How does a small helical protein hold on to a surface where a few hydrophobic side chains lie among many charges? That is the problem posed by this site on bacterial 4-carboxymuconolactone decarboxylase, where leucines, alanines and a phenylalanine share space with aspartates, glutamates and arginines.

The target's sequence: MNDEQFDKGLKVRREVMGDAFVDRALANLDDFTRPLQELVTGYAWGEIWTRPGLDRRTRSLLNLGMLAALNRGTEFKGHVRGALNNGCTREEIVEVLLQAAVYCGMPAGVEAFRNAKEVLDQIDTERRAADQA

The starting 64-residue minibinder: SKEEKERAILRDVLKRAIGRIKAGKLTPELAQEDIDMARNIARQLGKHENMEETTAEVERLAAQ

Predicted structure:
């Protein structure tokens, strides 16, 4: 993975997931985590997320369905915020989670709704704090 | 080198964290997360370069 692909991926990742999220993901960068970050930031975000076949909005919705089905709560919550950053609506997220519940299992769907609501509540709290500043 | 690139990335992360804290729009939990992250990165970079001014700035912000 070269520096150009990594820098390209870092830019896309920040645009989709937000600066604070990416800063936390990179805060422990060292010899051990470097290969992981080359794969995640450089390849996933620099190569896959930049392909023209699906736009970023569609990729975010797809990821939510897959992460709900895999029961990956931590990654799912990050991508709820990412989907909203990408212009997806709360209503569209509901539709994805309903689809996942029916096709991948109701317990996974219930947990995904719980996790999504947690993120939405956090965003509302953050907006209130920013308005008070 | 790869180590120099990593340090450059960490400097950027540190700068962004300080910027968010200074902007004053964070919840208390998010502000504390950025303060803790900034402290840790400044300590790590301090092994290789002078971080005295940056560390002092982070501690001043933490005291607010």
């Amino acid at each position: 993975m070269n520096d150009e692909q990594f820098d390209k991926g870092l830019k896309v990742r920040r645009e989709v997931m937000g600066d604070a999220f990416v800063d936390r993901a990179l805060a422990n960068l060292d010899d051990f985590t470097r290969p992981l970050q080359e794969l995640v930031t450089g390849y996933a975000w620099g190569e896959i997320w930049t392909r023209p076949g699906l736009d970023r909005r569609t990729r975010s919705l797809l990821n939510l369905g897959m992460l709900a089905a895999l029961n990956r709560g931590t990654e799912f919550k990050g991508h709820v915020r990412g989907a909203l950053n990408n212009g997806c609506t709360r209503e569209e997220i509901v539709e994805v989670l309903l689809q996942a519940a029916v096709y991948c299992g109701m317990p996974a769907g219930v947990e995904a709704f719980r996790n999504a609501k947690e993120v939405l509540d956090q965003i509302d709290t953050e907006r209130r704090a920013a308005d008070q500043a | 080198s790869k180590e120099e690139k990593e340090r450059a990335i960490l400097r950027d992360v540190l700068k962004r964290a300080i910027g968010r804290i200074k902007a004053g729009k964070l919840t208390p939990e998010l502000a504390q997360e950025d303060i803790d992250m900034a402290r840790n990165i400044a300590r790590q970079l301090g092994k290789h370069e002078n971080m005295e001014e940056t560390t002092a700035e982070v501690e001043r912000l933490a005291a607010q």

The binder meets the site with its first two helices and the loop between them. All structures and binding effects here are a computer model's informed guesses, not measurements. Mutations are always in the binder, and each candidate is compared with the baseline, the best design so far.

What does Glu3→Gln + Glu6→Gln do in the first helix?

Result: The pair is predicted to strengthen binding and becomes the baseline. Both glutamates sit near the target's Asp31, like charge against like. Gln3 instead hydrogen-bonds to Asp31, while Gln6 trades a salt bridge with the target's Arg34 for a hydrogen bond. Relief from repulsion plausibly outweighs the lost bridge.

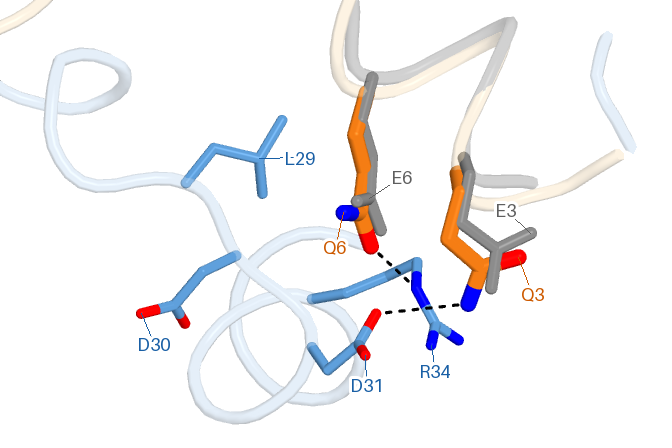
Glu6→Gln and Glu3→Gln near the target's Leu29, Asp30, Asp31 and Arg34, with old side chains gray, new ones orange and target residues blue. Here and below, any dashes link polar atoms that lie close in one sampled model; the discussion ignores those that don't recur across predictions.

What about Leu30→Glu + His48→Ser in the second helix?

Result: Predicted affinity falls. Leu30 rests against the target's Glu126, and glutamate keeps that contact but brings a matching negative charge. Position 48 has no lasting target contact either way, so repulsion is the likelier cause.

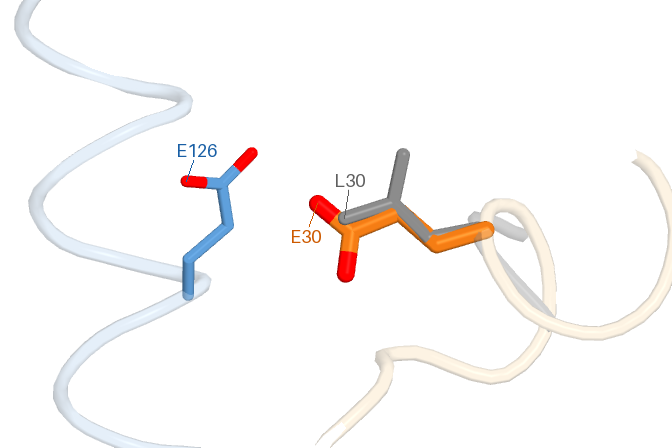
Leu30→Glu beside the target's Glu126.

How does Leu30→Asn + Ile41→Val compare?

Result: Predicted binding is improved, and both mutations join the baseline. Asn30 hydrogen-bonds to the target's Glu126, and Val41 keeps isoleucine's contact with the target's Ala27. A neutral donor seems to suit the carboxylate better than leucine or another acid, though valine may contribute too.

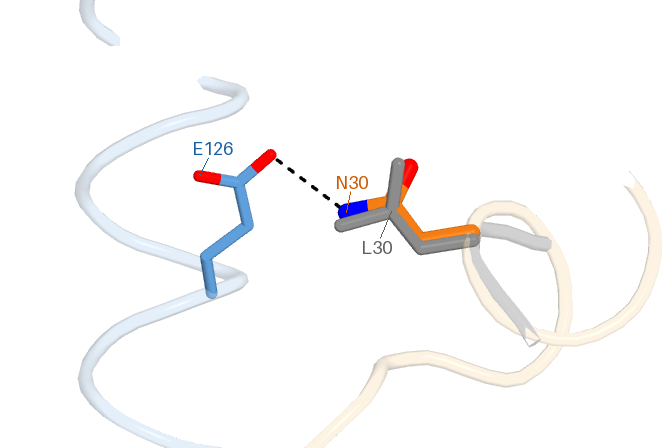
Leu30→Asn beside the target's Glu126.

What follows from Gln6→His + Arg16→Pro?

Result: This is predicted to be strongly deleterious, and the binder can no longer be placed reliably. In the baseline, Gln6 hydrogen-bonds to the target's Arg34 and Arg16 forms a salt bridge with the target's Asp19. Proline lacks the backbone NH a helix needs, making it the natural suspect, but histidine is not cleared.

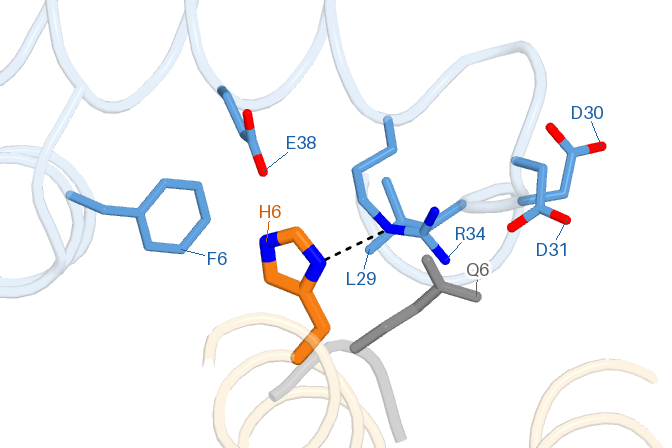
Gln6→His near the target's Leu29, Asp30, Asp31 and Arg34.

Now take Ile9→Arg + Leu26→Phe: what happens?

Result: Predicted affinity falls sharply. Ile9 nestles among the target's Phe6, Leu26 and Leu29. Arginine keeps Phe6 but abandons the leucines for salt bridges with the target's Asp3 and Asp7, probably a poor exchange for hydrophobic burial. In the binder's loop, Phe26 loses leucine's faint contact with the target's Ala129 and may share the blame.

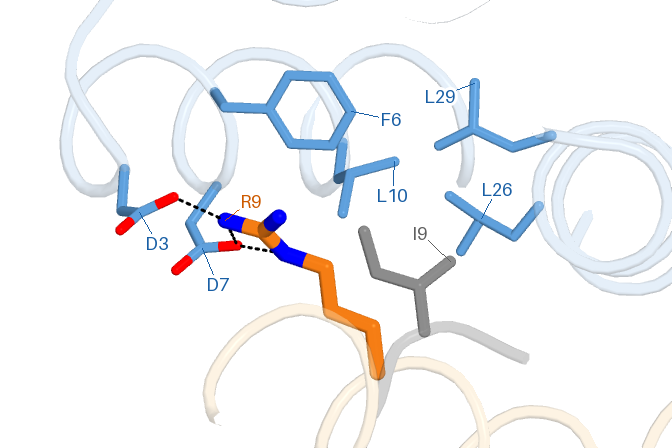
Ile9→Arg among the target's Asp3, Phe6, Asp7, Leu26 and Leu29.

Where does Arg20→Leu + Thr27→Tyr lead?

Result: It is predicted to weaken binding greatly. Arg20 lies against the target's Ala20 and forms a salt bridge with its Asp23; leucine does neither. In the loop, Thr27 touches the target's Thr125 and Glu126, whereas bulky tyrosine keeps only Glu126. Either loss could matter.

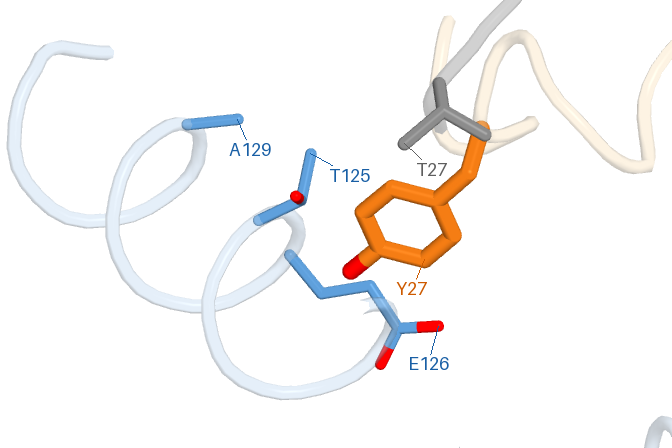
Thr27→Tyr near the target's Thr125, Glu126 and Ala129.

What is the effect of Gln6→Arg + Val13→Ala?

Result: Predicted binding is reduced. Arg6 hydrogen-bonds to the backbone of the target's Leu29 but gives up glutamine's contacts with the target's Asp30 and Arg34. Ala13 still touches the target's Asp23, yet the binder's Ile9 loses its contact with Leu29, suggesting a less snug helix.

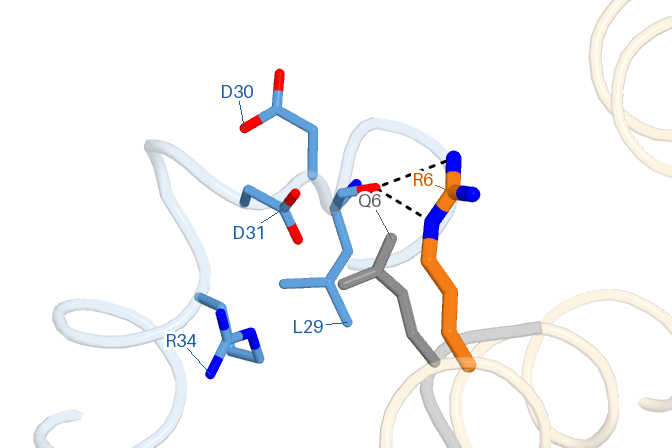
Gln6→Arg near the target's Leu29, Asp30, Asp31 and Arg34.

How does Arg20→Phe + Val41→Pro fare?

Result: The pair is predicted to be highly deleterious, with no trustworthy binding arrangement. Phenylalanine cannot replace the salt bridge to the target's Asp23, and proline may distort the second helix where it meets the target's Ala27. Both reasons rest on chemistry, as there are no dependable new contacts to inspect.

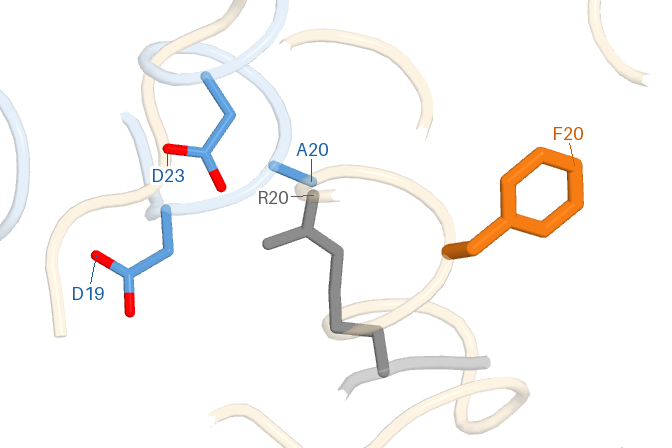
Arg20→Phe, overlaid on the baseline's pose, near the target's Asp19, Ala20 and Asp23.

What comes of Lys5→Arg + Leu10→Glu?

Result: Predicted affinity drops. Arg5 keeps lysine's salt bridge with the target's Asp7 and adds one with its Asp3. However, Glu10 gives up leucine's contact with the target's Ala27 and only grazes Leu29, which the binder's Ile9 no longer touches. Lost hydrophobic contact apparently outweighs the added charge pairing.

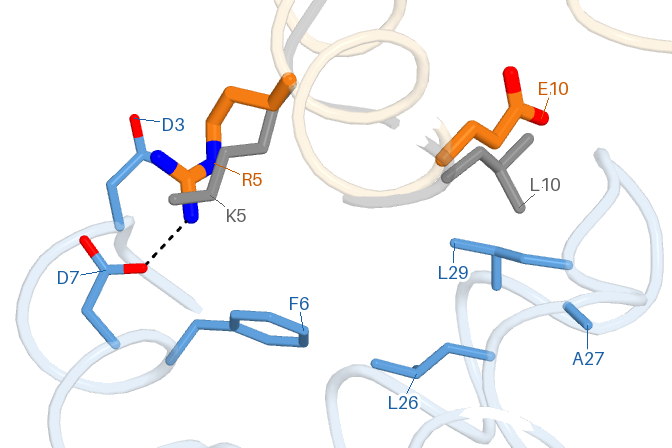
Lys5→Arg and Leu10→Glu near the target's Asp3, Asp7, Ala27 and Leu29.

And Arg20→Lys + Glu33→Asn?

Result: Predicted binding is much reduced. Lys20 retains the positive charge but merely brushes the target's Ala20 and Asp23, while Asn33 loses glutamate's salt bridge with the target's Arg24. Every replacement of Arg20 has come with a large predicted loss, hinting that its reach and guanidinium group matter, although it never changes alone.

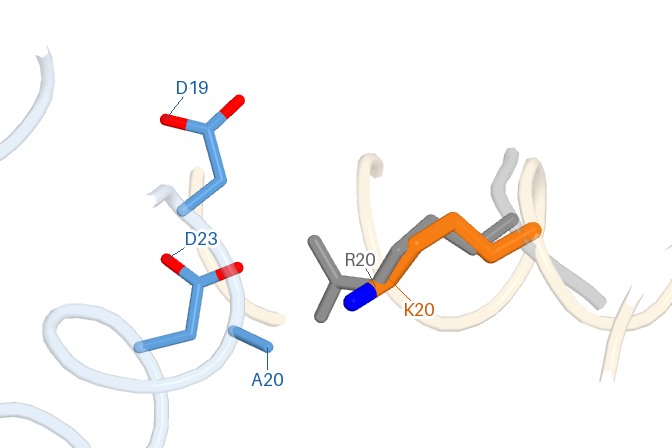
Arg20→Lys near the target's Asp19, Ala20 and Asp23.

What does Arg16→Met + Thr27→Ile bring?

Result: It is predicted to weaken binding. Met16 touches the target's Arg14 and Asp19 without arginine's salt bridge to Asp19, and the binder's Asp12 loses its bridge to Arg14. Ile27, like tyrosine, loses the target's Thr125, while the binder's Lys25 parts from the target's Ala130. Either region could be responsible.

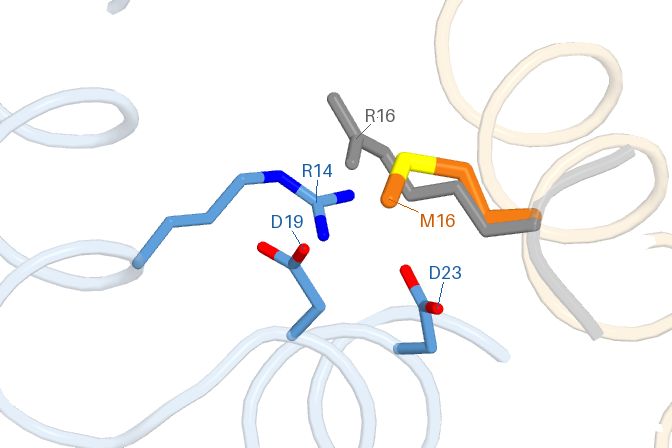
Arg16→Met near the target's Arg14, Asp19 and Asp23.

What happens with Arg16→Leu + Glu33→Leu?

Result: Predicted binding is essentially unchanged, so the baseline stays. Leu16 lies against the target's Asp23 and Leu33 against its Arg24. The original residues' salt bridges vanish, as does that of the binder's Asp12, yet they seem dispensable, perhaps partly because Arg16 also sits near the target's positive Arg14. This shifts suspicion for the previous loss toward Ile27.

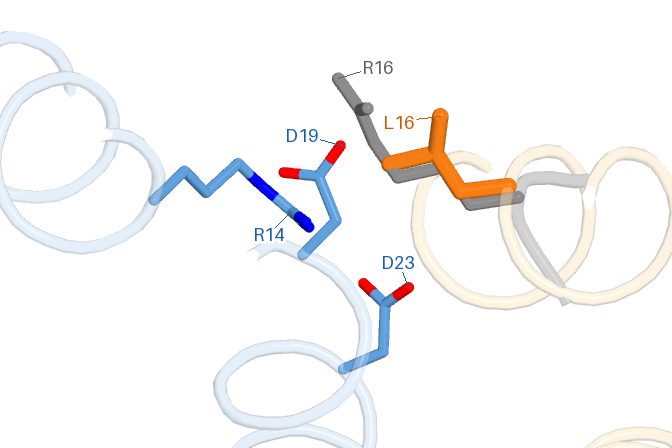
Arg16→Leu near the target's Arg14, Asp19 and Asp23.

How does Leu26→Phe + Met37→Ala turn out?

Result: Predicted affinity falls steeply. Met37 reaches from the second helix across the target's Asp23, Arg24 and Ala27; alanine only skims Ala27. Phe26 again finds no stable partner, and the binder's Lys25 loses the target's Ala130 and Ala133. The gap left by methionine is a plausible cause, but Phe26 has now accompanied two large predicted losses.

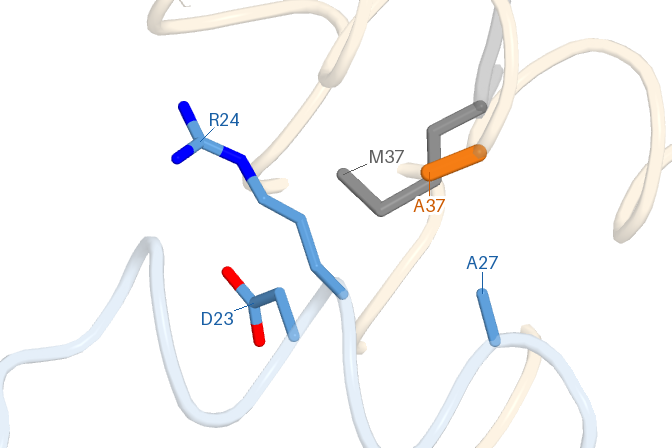
Met37→Ala near the target's Asp23, Arg24 and Ala27.

What should we expect from Lys5→His + Arg16→Gly?

Result: The pair is predicted to be beneficial and becomes the baseline. Where lysine touches the target's Asp3 and pairs with its Asp7, His5 hydrogen-bonds to both and to the target's Arg34, and lies against its Phe6. Nearby, the binder's Lys2 gains a backbone hydrogen bond with Arg34, and Gln6 switches its hydrogen bond to the target's Asp31. Gly16 hardly meets the target, so this richer network probably explains the gain, though removing arginine from beside the target's Arg14 may help.

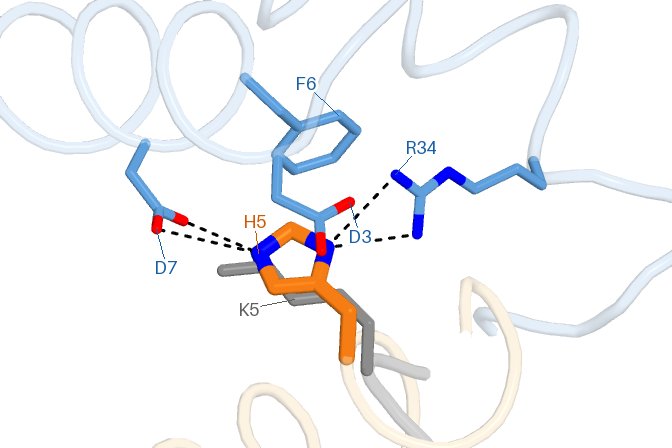
Lys5→His among the target's Asp3, Phe6, Asp7 and Arg34.

What does Gln3→His + Lys25→Met change?

Result: Predicted binding is reduced. His3 preserves the hydrogen bond to the target's Asp31, but the binder's Lys2 loses its hold on the target's Arg34. In the loop, Met25 keeps the target's Ala130 and loses Ala133. The cost could arise at either end of the interface.

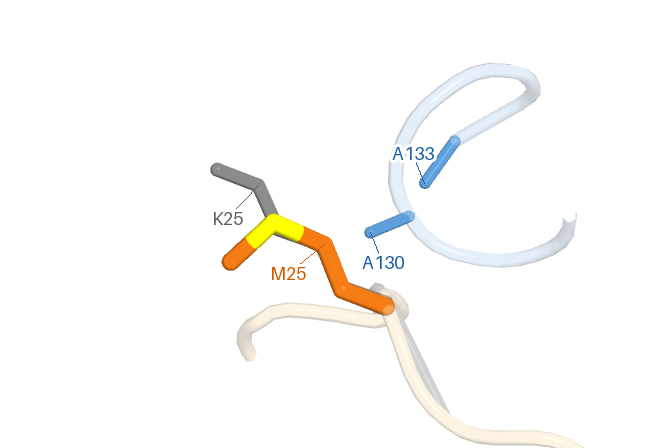
Lys25→Met near the target's Ala130 and Ala133.

How does the loop respond to Lys25→Gln + Thr27→Val?

Result: This is predicted to be deleterious. Gln25 loses lysine's contacts with the target's Ala130 and Ala133. Valine is about threonine's size, yet it too keeps only the target's Glu126 and loses Thr125, suggesting that threonine's hydroxyl helps position the loop.

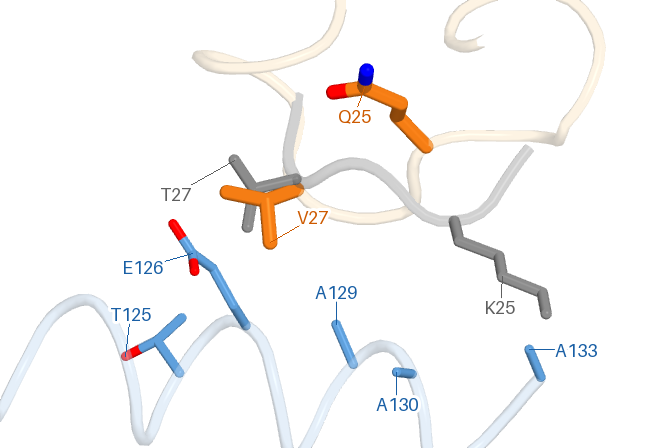
Thr27→Val and Lys25→Gln near the target's Thr125, Glu126, Ala130 and Ala133.

What about Val13→Arg + Glu33→Tyr?

Result: The candidate is predicted to weaken binding severely, and its position on the target becomes uncertain. Val13 fits against the target's Asp23 and Ala27, where arginine may simply be too large. Glu33 by now only brushes the target's Arg24, so little contact is at stake there, though tyrosine could also crowd the interface.

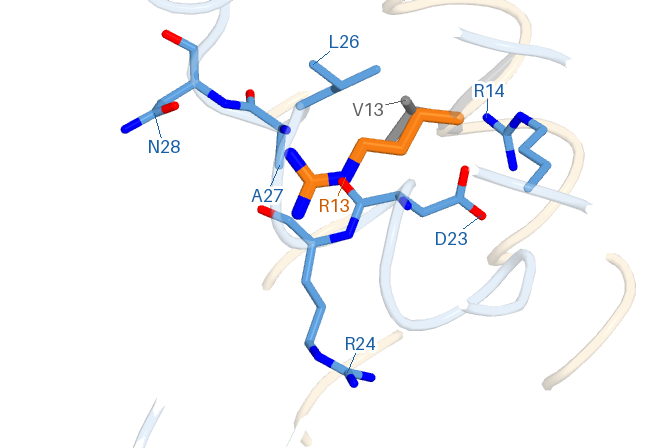
Val13→Arg, overlaid on the baseline's pose, near the target's Asp23, Leu26 and Ala27.

The best design therefore carries Glu3→Gln + Lys5→His + Glu6→Gln + Arg16→Gly + Leu30→Asn + Ile41→Val. Its interface is confidently modelled, and its predicted binding is greatly improved over the start.

Its sequence: SKQEHQRAILRDVLKGAIGRIKAGKLTPENAQEDIDMARNVARQLGKHENMEETTAEVERLAAQ

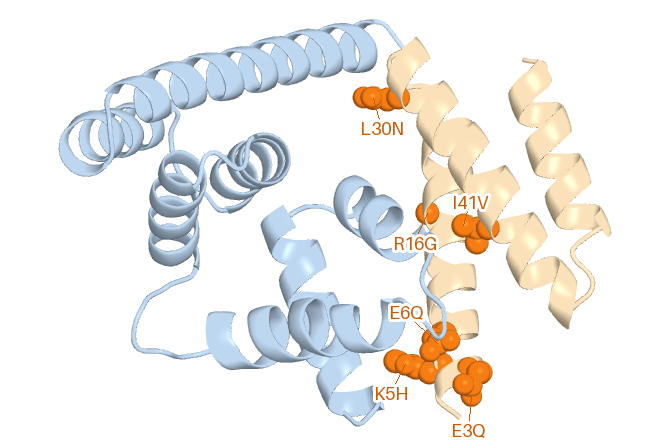
The whole final complex, with the target pale blue, the binder pale orange and side chains that differ from the start as orange spheres.

What, then, does this target want? Because mutations come in pairs, individual preferences remain inferences. The predictions favor a hydrophobic center, with the binder's Ile9 against the target's Phe6, Leu26 and Leu29, and the binder's Leu10, Val13, Met37 and Val41 around the target's Ala27. At the charged margins they favor hydrogen-bonding side chains that need no charge: Gln3 and Gln6 for the target's Asp31, His5 for its Asp3, Asp7 and Arg34, and Asn30 for its Glu126. They also favor keeping the binder's Arg20 opposite the target's Asp23, and Lys25 and Thr27 in the loop. The binder's Lys2 pairs with the target's Glu38, while positions 16 and 33 appear to need no salt bridge.

The predictions disfavor acids facing the target's Asp31 or Glu126, charges or smaller side chains at the central positions 9, 10, 13 and 37, aromatic residues at loop positions 26 and 27, and proline within either interface helix.